Side-chain edits in a nanobody designed against a helix-turn-helix protein

The starting design was a 126-residue nanobody for which no reliable placement on the target could be predicted, so none of its residues had a known partner. The target was a helix-turn-helix domain protein from Micrococcales. All structures and effects described here were predicted by modelling, and none was tested experimentally.

Target sequence: MLTTVRELGAALRDARRASGLSQEALAERAGVSRPWLSRLETAANPGAELRKVLDVLTALGLAVKLGPSPKPAFDDDTDPFADMFGDQT

Starting nanobody sequence: QVQLVESGGGLVQPGGSLRLSCAASGSIFSLSWRGWYRQAPGKQRELVAHILANGDTVYADSVKGRFTISRDNAKNTVYLQMNSLKPEDTAVYYCNEKRFRESGGILIYSGDYDSWGQGTQVTVSS

Predicted structure:
Amino acid sequence: MLTTVRELGAALRDARRASGLSQEALAERAGVSRPWLSRLETAANPGAELRKVLDVLTALGLAVKLGPSPKPAFDDDTDPFADMFGDQT
Amino acid sequence: QVQLVESGGGLVQPGGSLRLSCAASGSIFSLSWRGWYRQAPGKQRELVAHILANGDTVYADSVKGRFTISRDNAKNTVYLQMNSLKPEDTAVYYCNEKRFRESGGILIYSGDYDSWGQGTQVTVSS
């Protein structure tokens, strides 16, 4: 599902809020400006520098994991919770 | 499912210290954020501290410099050392675990996977 800039921005915002960090605090830890981080979270900067995106993830204790792209939502497809493989490794 | 059990609460005078413990049992998950929240009567539950999966810590501004969160992975236990306690620290303290779950090849946070302890009372009064 994180295949668009909008989806990535929303997921980062949710993780930041769950961590308890303000935009200012996360930006400081990641070495980016608060306005830059705000634009990333709202997908207002689709050309955001990959290095800075990775630095934000690192400051949240997160990393990128590559996986196959999910199927389009039109199908009568259910995303079973059994696909939650991070627990198992 | 993980079960979280808090201990170490009690009554203490202003300026005193307490150490809370949160033991985890059951289905333990290594990629999680562990933390402490508190709720005073009539107030919303608020974050006190987190320890992130990579070991980094996050604190509410109101407790920075006074509280320290730590983790003992061998015991599956998270601690909150509370020093220089003030009457406004009076609350029920809950430990929490936040998990990142893979959904469709993507790690996401959802509050639906949070686990909570039953709470331990901390009372700071003279």

Residues were numbered sequentially along each chain, without an antibody numbering scheme. Each candidate was built from, and compared with, the best design so far, called the working design.

1. The first candidate carried threonine in place of the binder's Val58, a CDR2 residue with no established contacts. Introducing it lowered the predicted affinity for the target. Threonine resembles valine in shape but is more polar; with neither version reliably docked, the loss could not be traced to a contact.

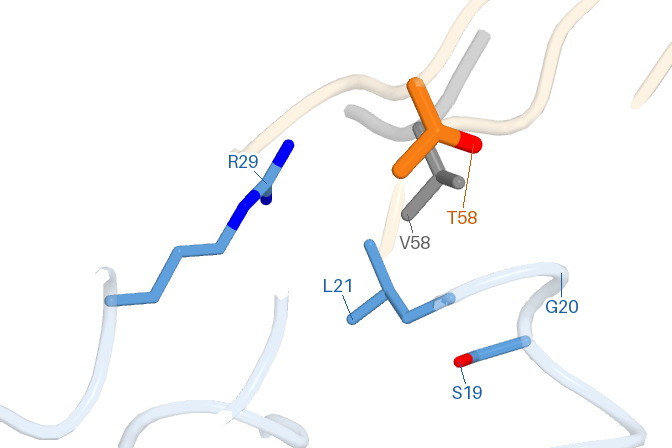
Threonine in place of binder Val58 with target Ser19, Gly20, Leu21 and Arg29; close-ups show the old side chain gray, the new one orange and target residues blue. These views use one predicted model apiece and draw its polar contacts as dashes; a bond that most other predictions lack is treated as absent in the text.

2. Tyrosine in place of Phe29 added a hydroxyl to a CDR1 ring that had no known partner. The variant was predicted to bind about as strongly as the working design and was not kept. The tyrosine made no lasting contact with the target, which probably left its hydroxyl little to contribute.

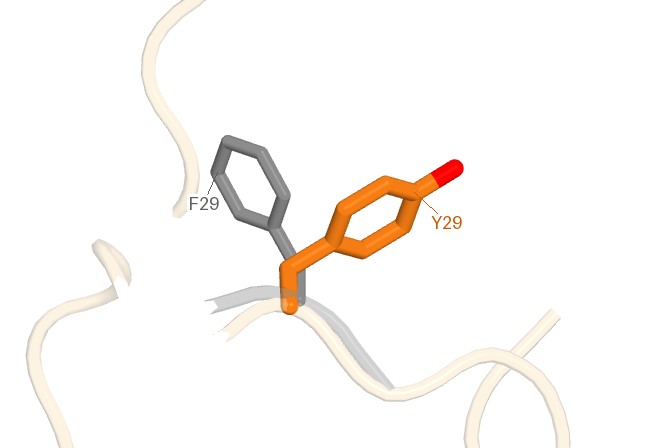
Tyrosine in place of binder Phe29, the old binder overlaid on the new pose, with no target residue near enough to draw.

3. Arginine in place of Leu52 put a long, charged side chain at a hydrophobic CDR2 position, also without known contacts. The modelled complex seemed more loosely bound. Its arrangement remained uncertain, so no specific interaction explained the decline.

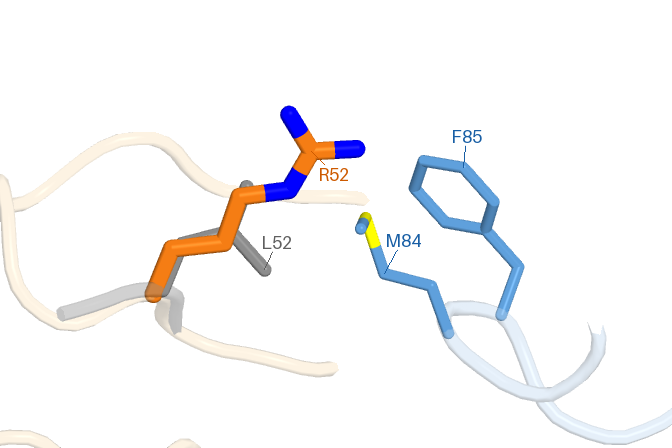
Arginine in place of binder Leu52 with target Met84 and Phe85, the old binder overlaid on the new pose.

4. Two CDR3 residues without assigned partners changed together, with leucine in place of Ile106 and phenylalanine in place of Tyr113. These conservative edits left the predicted affinity about the same. The binder still found no dependable position, and neither edit was retained.

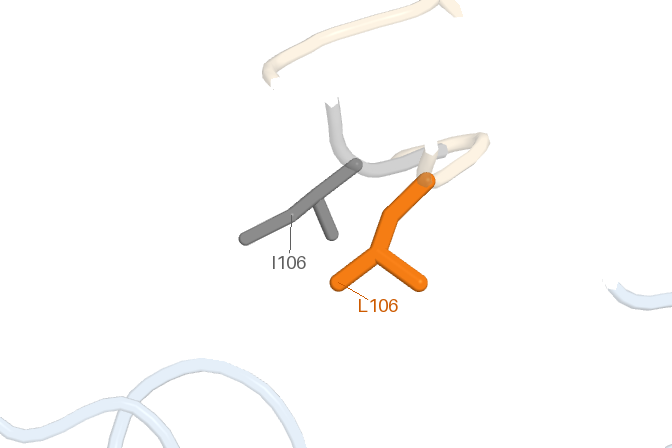
Leucine in place of binder Ile106, the old binder overlaid on the new pose, with no target residue near enough to draw.

5. Tryptophan in place of Gly105 put a large ring in CDR3, where there had been no side chain or known contact. The variant was predicted to bind more strongly and became the working design. It now had a defined pose, in which Trp105 lay against the target's Thr4, Glu7, Leu8 and Pro70 and hydrogen-bonded to Glu7. The indole, offering both a broad nonpolar face and a hydrogen-bond donor, probably served as an anchor.

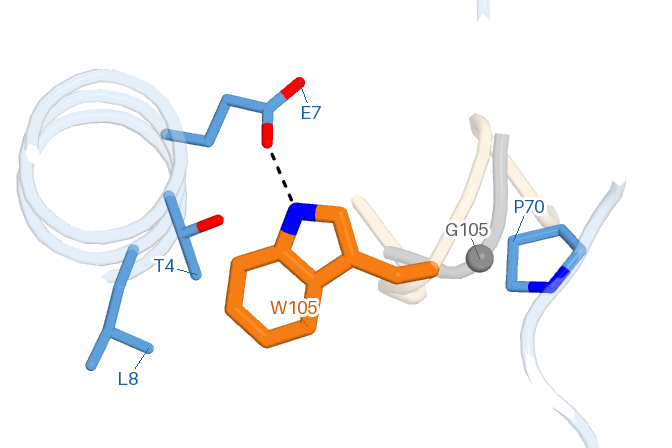
Tryptophan in place of binder Gly105 with target Thr4, Glu7, Leu8 and Pro70, the old binder overlaid on the new pose.

6. The next edit was proline in place of the binder's Leu52, which now rested on the target's Leu60. With it, the modelled complex seemed more loosely bound, and the pose became uncertain. Proline may have removed a useful hydrophobic contact or distorted the CDR2 backbone. Together with the arginine result, this suggested that leucine suited the position.

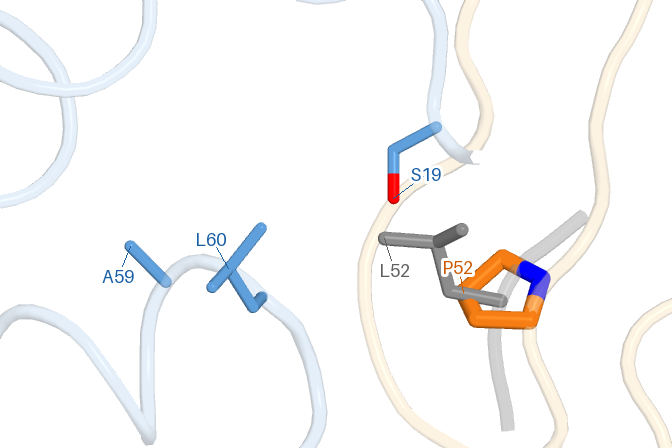
Proline in place of binder Leu52 with target Ser19, Ala59 and Leu60.

7. Tyrosine in place of Arg101 altered a CDR3 residue that had no persistent contact with the target. The edit kept the predicted affinity roughly unchanged and was not carried forward. The tyrosine found no steady partner either, so the position probably lay outside the interface.

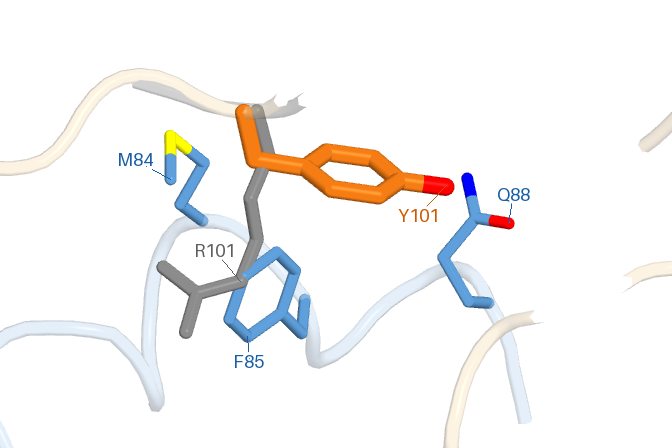
Tyrosine in place of binder Arg101 with target Met84, Phe85 and Gln88, the old binder overlaid on the new pose.

8. Threonine in place of the binder's Val58 was examined again, now that the valine sat against Gly20 and Leu21 in a target loop. The variant was predicted to bind far less strongly than the working design and could no longer be placed reliably. Exchanging a methyl for a hydroxyl may have put a polar group where the loop favored nonpolar contact.

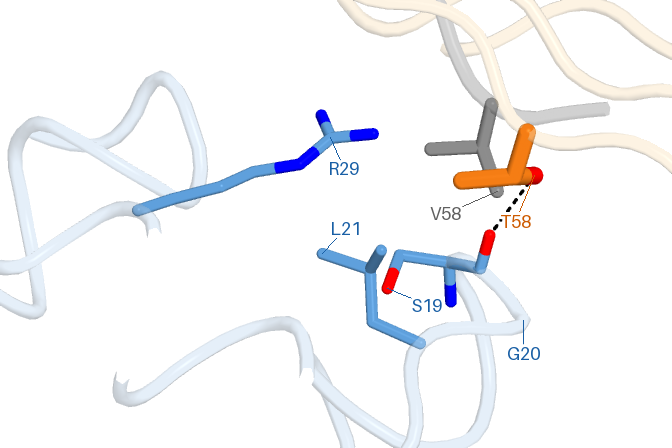
Threonine in place of binder Val58 with target Ser19, Gly20, Leu21 and Arg29.

9. Aspartate in place of Asn54 changed a CDR2 residue that hydrogen-bonded to the backbone of the target's Thr58 and touched its Gly61. The modelled complex seemed much more loosely bound, with no settled geometry. Backbone carbonyls exposed near a helix end suit a donor such as asparagine's amide. Aspartate cannot ordinarily donate, and its negative charge was probably unfavorable there.

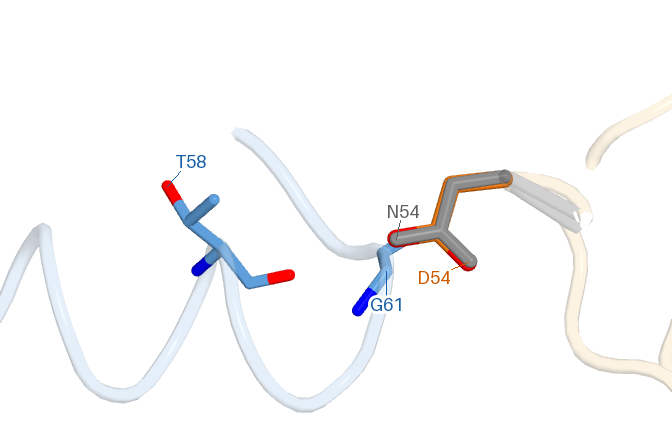
Aspartate in place of binder Asn54 with target Thr58 and Gly61, the variant overlaid on the earlier design's pose.

10. This candidate combined valine in place of Trp33 with histidine in place of Asn54. The CDR1 tryptophan had covered the target's Ala15, Ala18, Ser19, Leu60 and Leu62, while the asparagine met its Thr58 and Gly61. Introducing the pair sharply lowered the predicted affinity, and the docking became unreliable. Valine may have been too small for that patch, or histidine poorly shaped for the backbone bond; their effects could not be separated.

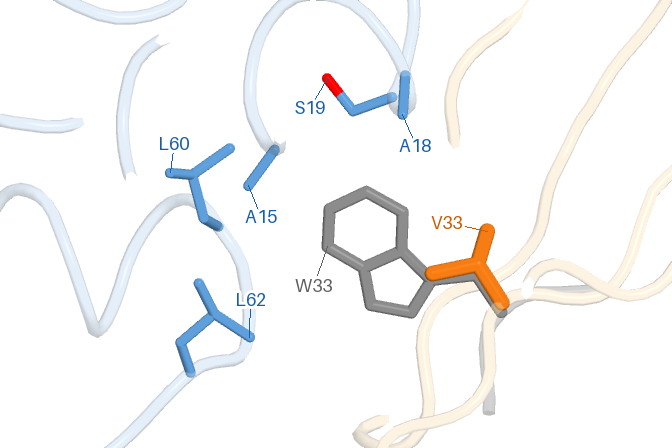
Valine in place of binder Trp33 with target Ala15, Ala18, Ser19, Leu60 and Leu62, the variant overlaid on the earlier design's pose.

11. Leucine in place of the binder's Val58 lengthened the side chain facing the target's Gly20 and Leu21. The variant was predicted to bind much less strongly and had no well-defined pose. Since both polar threonine and nonpolar leucine had fared poorly, the site appeared to need valine's compact shape as well as its hydrophobicity.

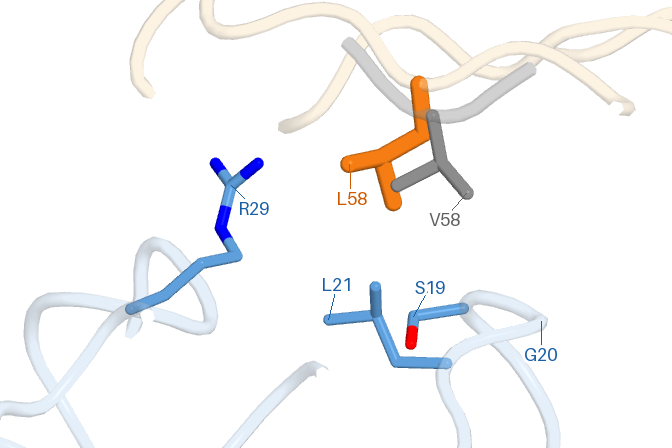
Leucine in place of binder Val58 with target Ser19, Gly20, Leu21 and Arg29.

12. Asparagine in place of His50 altered a CDR2 residue that hydrogen-bonded to the backbone of the target's Ala18 and Ser19 and pressed against Ser19. The modelled complex seemed far more tightly bound, and this became the working design. Asn50 kept the backbone bonds without the packing. Elsewhere, the binder's Trp33 lost contact with target Leu60, and its Asn54 lost the bond to target Thr58. The contacts alone did not explain the gain, although the smaller amide may have reached the backbone with less strain.

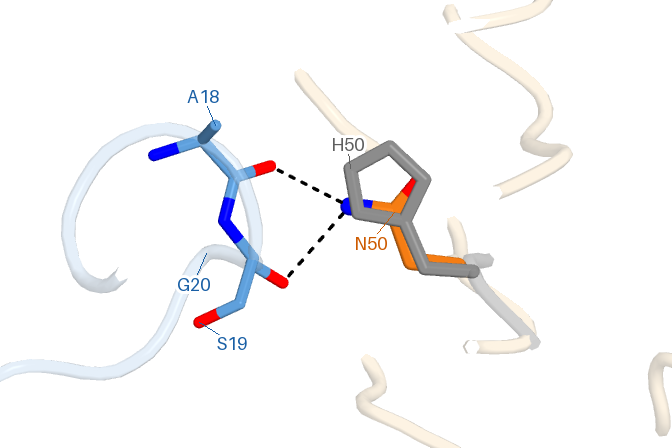
Asparagine in place of binder His50 with target Ala18, Ser19 and Gly20.

13. Glycine in place of the binder's Trp105 reversed an earlier edit, at a stage when the ring only grazed the target's Glu7. The reversal lowered the predicted affinity, so tryptophan stayed. Glycine made no lasting contact, although the binder's Trp33 regained target Leu60 and its Asn54 again bonded to target Thr58. The tryptophan thus seemed to matter more than its faint contact implied, perhaps by restraining CDR3.

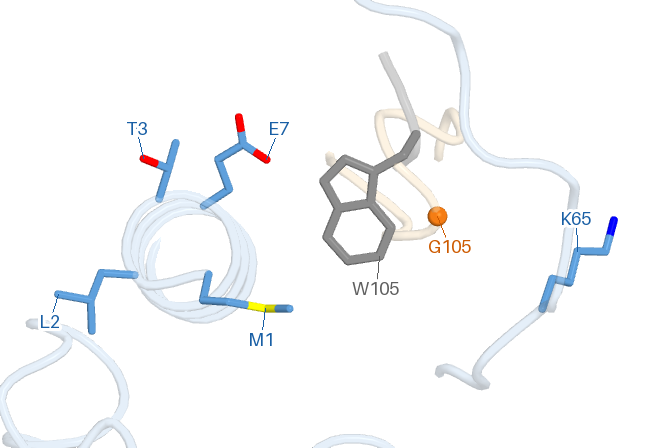
Glycine in place of binder Trp105 with target Met1, Leu2, Thr3, Glu7 and Lys65.

14. Leucine in place of Trp33 was paired with tryptophan in place of Phe100, in CDR3. Both original rings touched the target's Ala15 and Leu62, and Trp33 also reached its Ala18 and Ser19. The variant was predicted to bind less strongly. The pose shifted, leaving Leu33 on Ala18 alone and Trp100 without a steady partner, though the binder's Asn54 recovered its bond to target Thr58. Uncovering Ala15 and Leu62 probably contributed, but neither edit could be blamed individually.

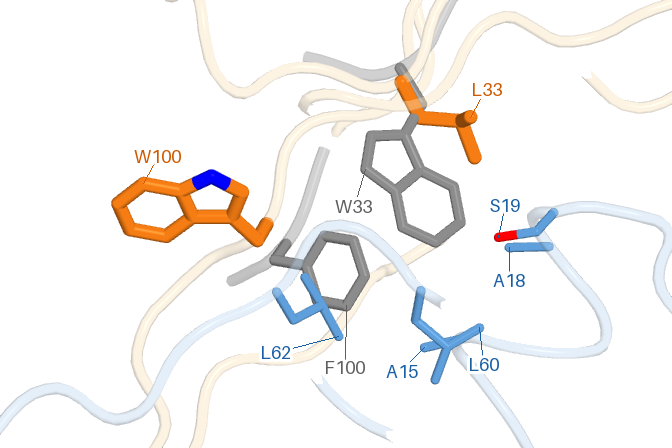
Leucine in place of binder Trp33 and tryptophan in place of Phe100, with target Ala15, Ala18, Ser19, Leu60 and Leu62.

15. Tyrosine was introduced in place of both Trp33 and Asp56. The tryptophan lay on the target's Ala15, Ala18, Ser19 and Leu62, whereas the CDR2 aspartate only brushed its Ala59. The modelled complex seemed more tightly bound, and both edits entered the working design. Tyr33 rested on Ala18 and Ser19 and hydrogen-bonded to the Leu60 backbone, while Tyr56 lay against the target's Thr58 and Ala59. The binder's Leu31 and Leu52 gained contacts with Leu62 and Ser19 respectively, and its Asn54 again bonded to target Thr58. Broader packing and added backbone bonds plausibly explained the gain, which could be credited only to the pair.

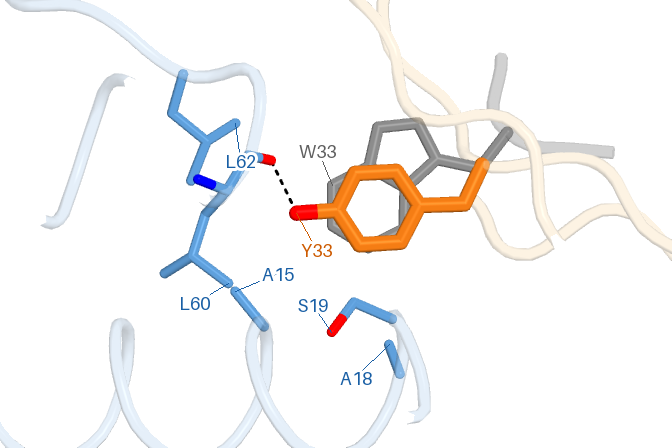
Tyrosine in place of binder Trp33 with target Ala15, Ala18, Ser19, Leu60 and Leu62.

16. Isoleucine in place of the binder's Val58, which touched the target's Leu21, accompanied aspartate in place of Glu102, a CDR3 residue with no steady partner. Introducing them lowered the predicted affinity. Ile58 reached the target's Ser19 as well as Leu21, while Asp102 remained unengaged. Crowding by the extra methyl would fit the earlier leucine result, but an indirect effect of the aspartate could not be excluded.

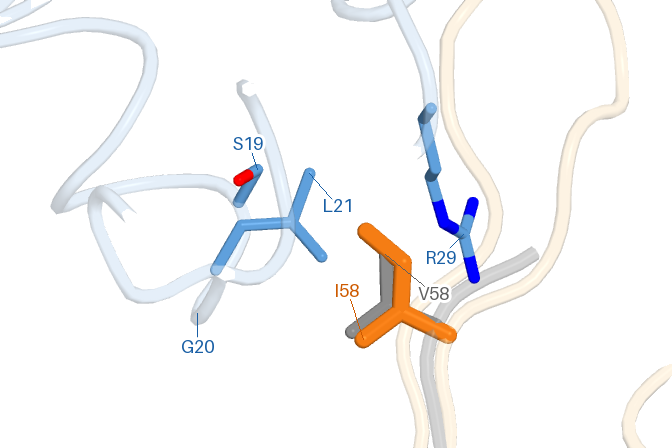
Isoleucine in place of binder Val58 with target Ser19, Gly20, Leu21 and Arg29.

17. Isoleucine in place of the binder's Val58, beside target Leu21, was also combined with leucine in place of Phe100, whose ring covered the target's Ala15 and Leu62. The variant was predicted to bind far less strongly, and its placement became uncertain. The drop exceeded that of the preceding candidate, suggesting that losing the ring added a cost, although that edit was never examined alone.

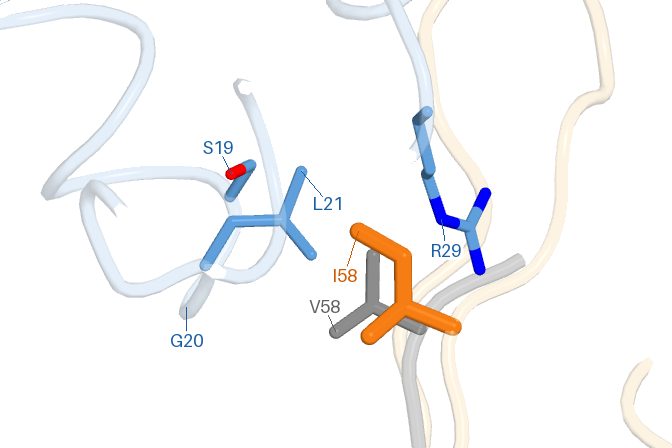
Isoleucine in place of binder Val58 with target Ser19, Gly20, Leu21 and Arg29.

The best design overall was candidate 15, which differed from the start by Tyr33, Asn50, Tyr56 and Trp105. It was predicted to bind far more strongly than the starting nanobody, although its interface was modelled with only moderate confidence.

Final nanobody sequence: QVQLVESGGGLVQPGGSLRLSCAASGSIFSLSYRGWYRQAPGKQRELVANILANGYTVYADSVKGRFTISRDNAKNTVYLQMNSLKPEDTAVYYCNEKRFRESGWILIYSGDYDSWGQGTQVTVSS

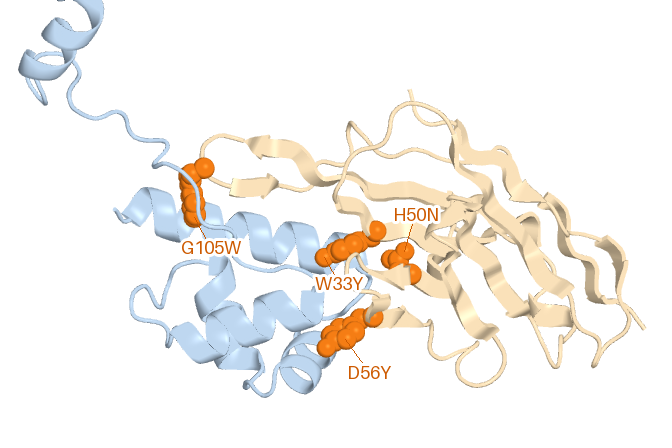
The final complex, with the target pale blue, the binder pale orange and the side chains that differ from the start as orange spheres.

On this target, the predictions favored a binder that covered exposed helical surface with rings and leucines. The binder's Trp105 lay on the target's Thr4, Glu7, Leu8 and Pro70, with Ile106 also on Leu8. Its Phe100 covered target Ala15 and Leu62, and Tyr109 met Asp14 and Ala18. Its Leu31, Leu52 and Tyr56 added packing on the target's Leu62, Leu60 and Thr58–Ala59, respectively.

The predictions also favored neutral hydrogen-bonding side chains directed at the target's backbone: the binder's Asn50 at Ala18 and Ser19, Tyr33 at Leu60, and Asn54 at target Thr58. Beside the target's Leu21, they favored a compact, nonpolar valine at binder position 58. They argued against a polar or larger residue there, and against aspartate at binder position 54, arginine or proline at 52, and glycine at 105. Aliphatic replacements for the rings at binder positions 33 and 100 also appeared unfavorable, though that evidence came only from paired edits.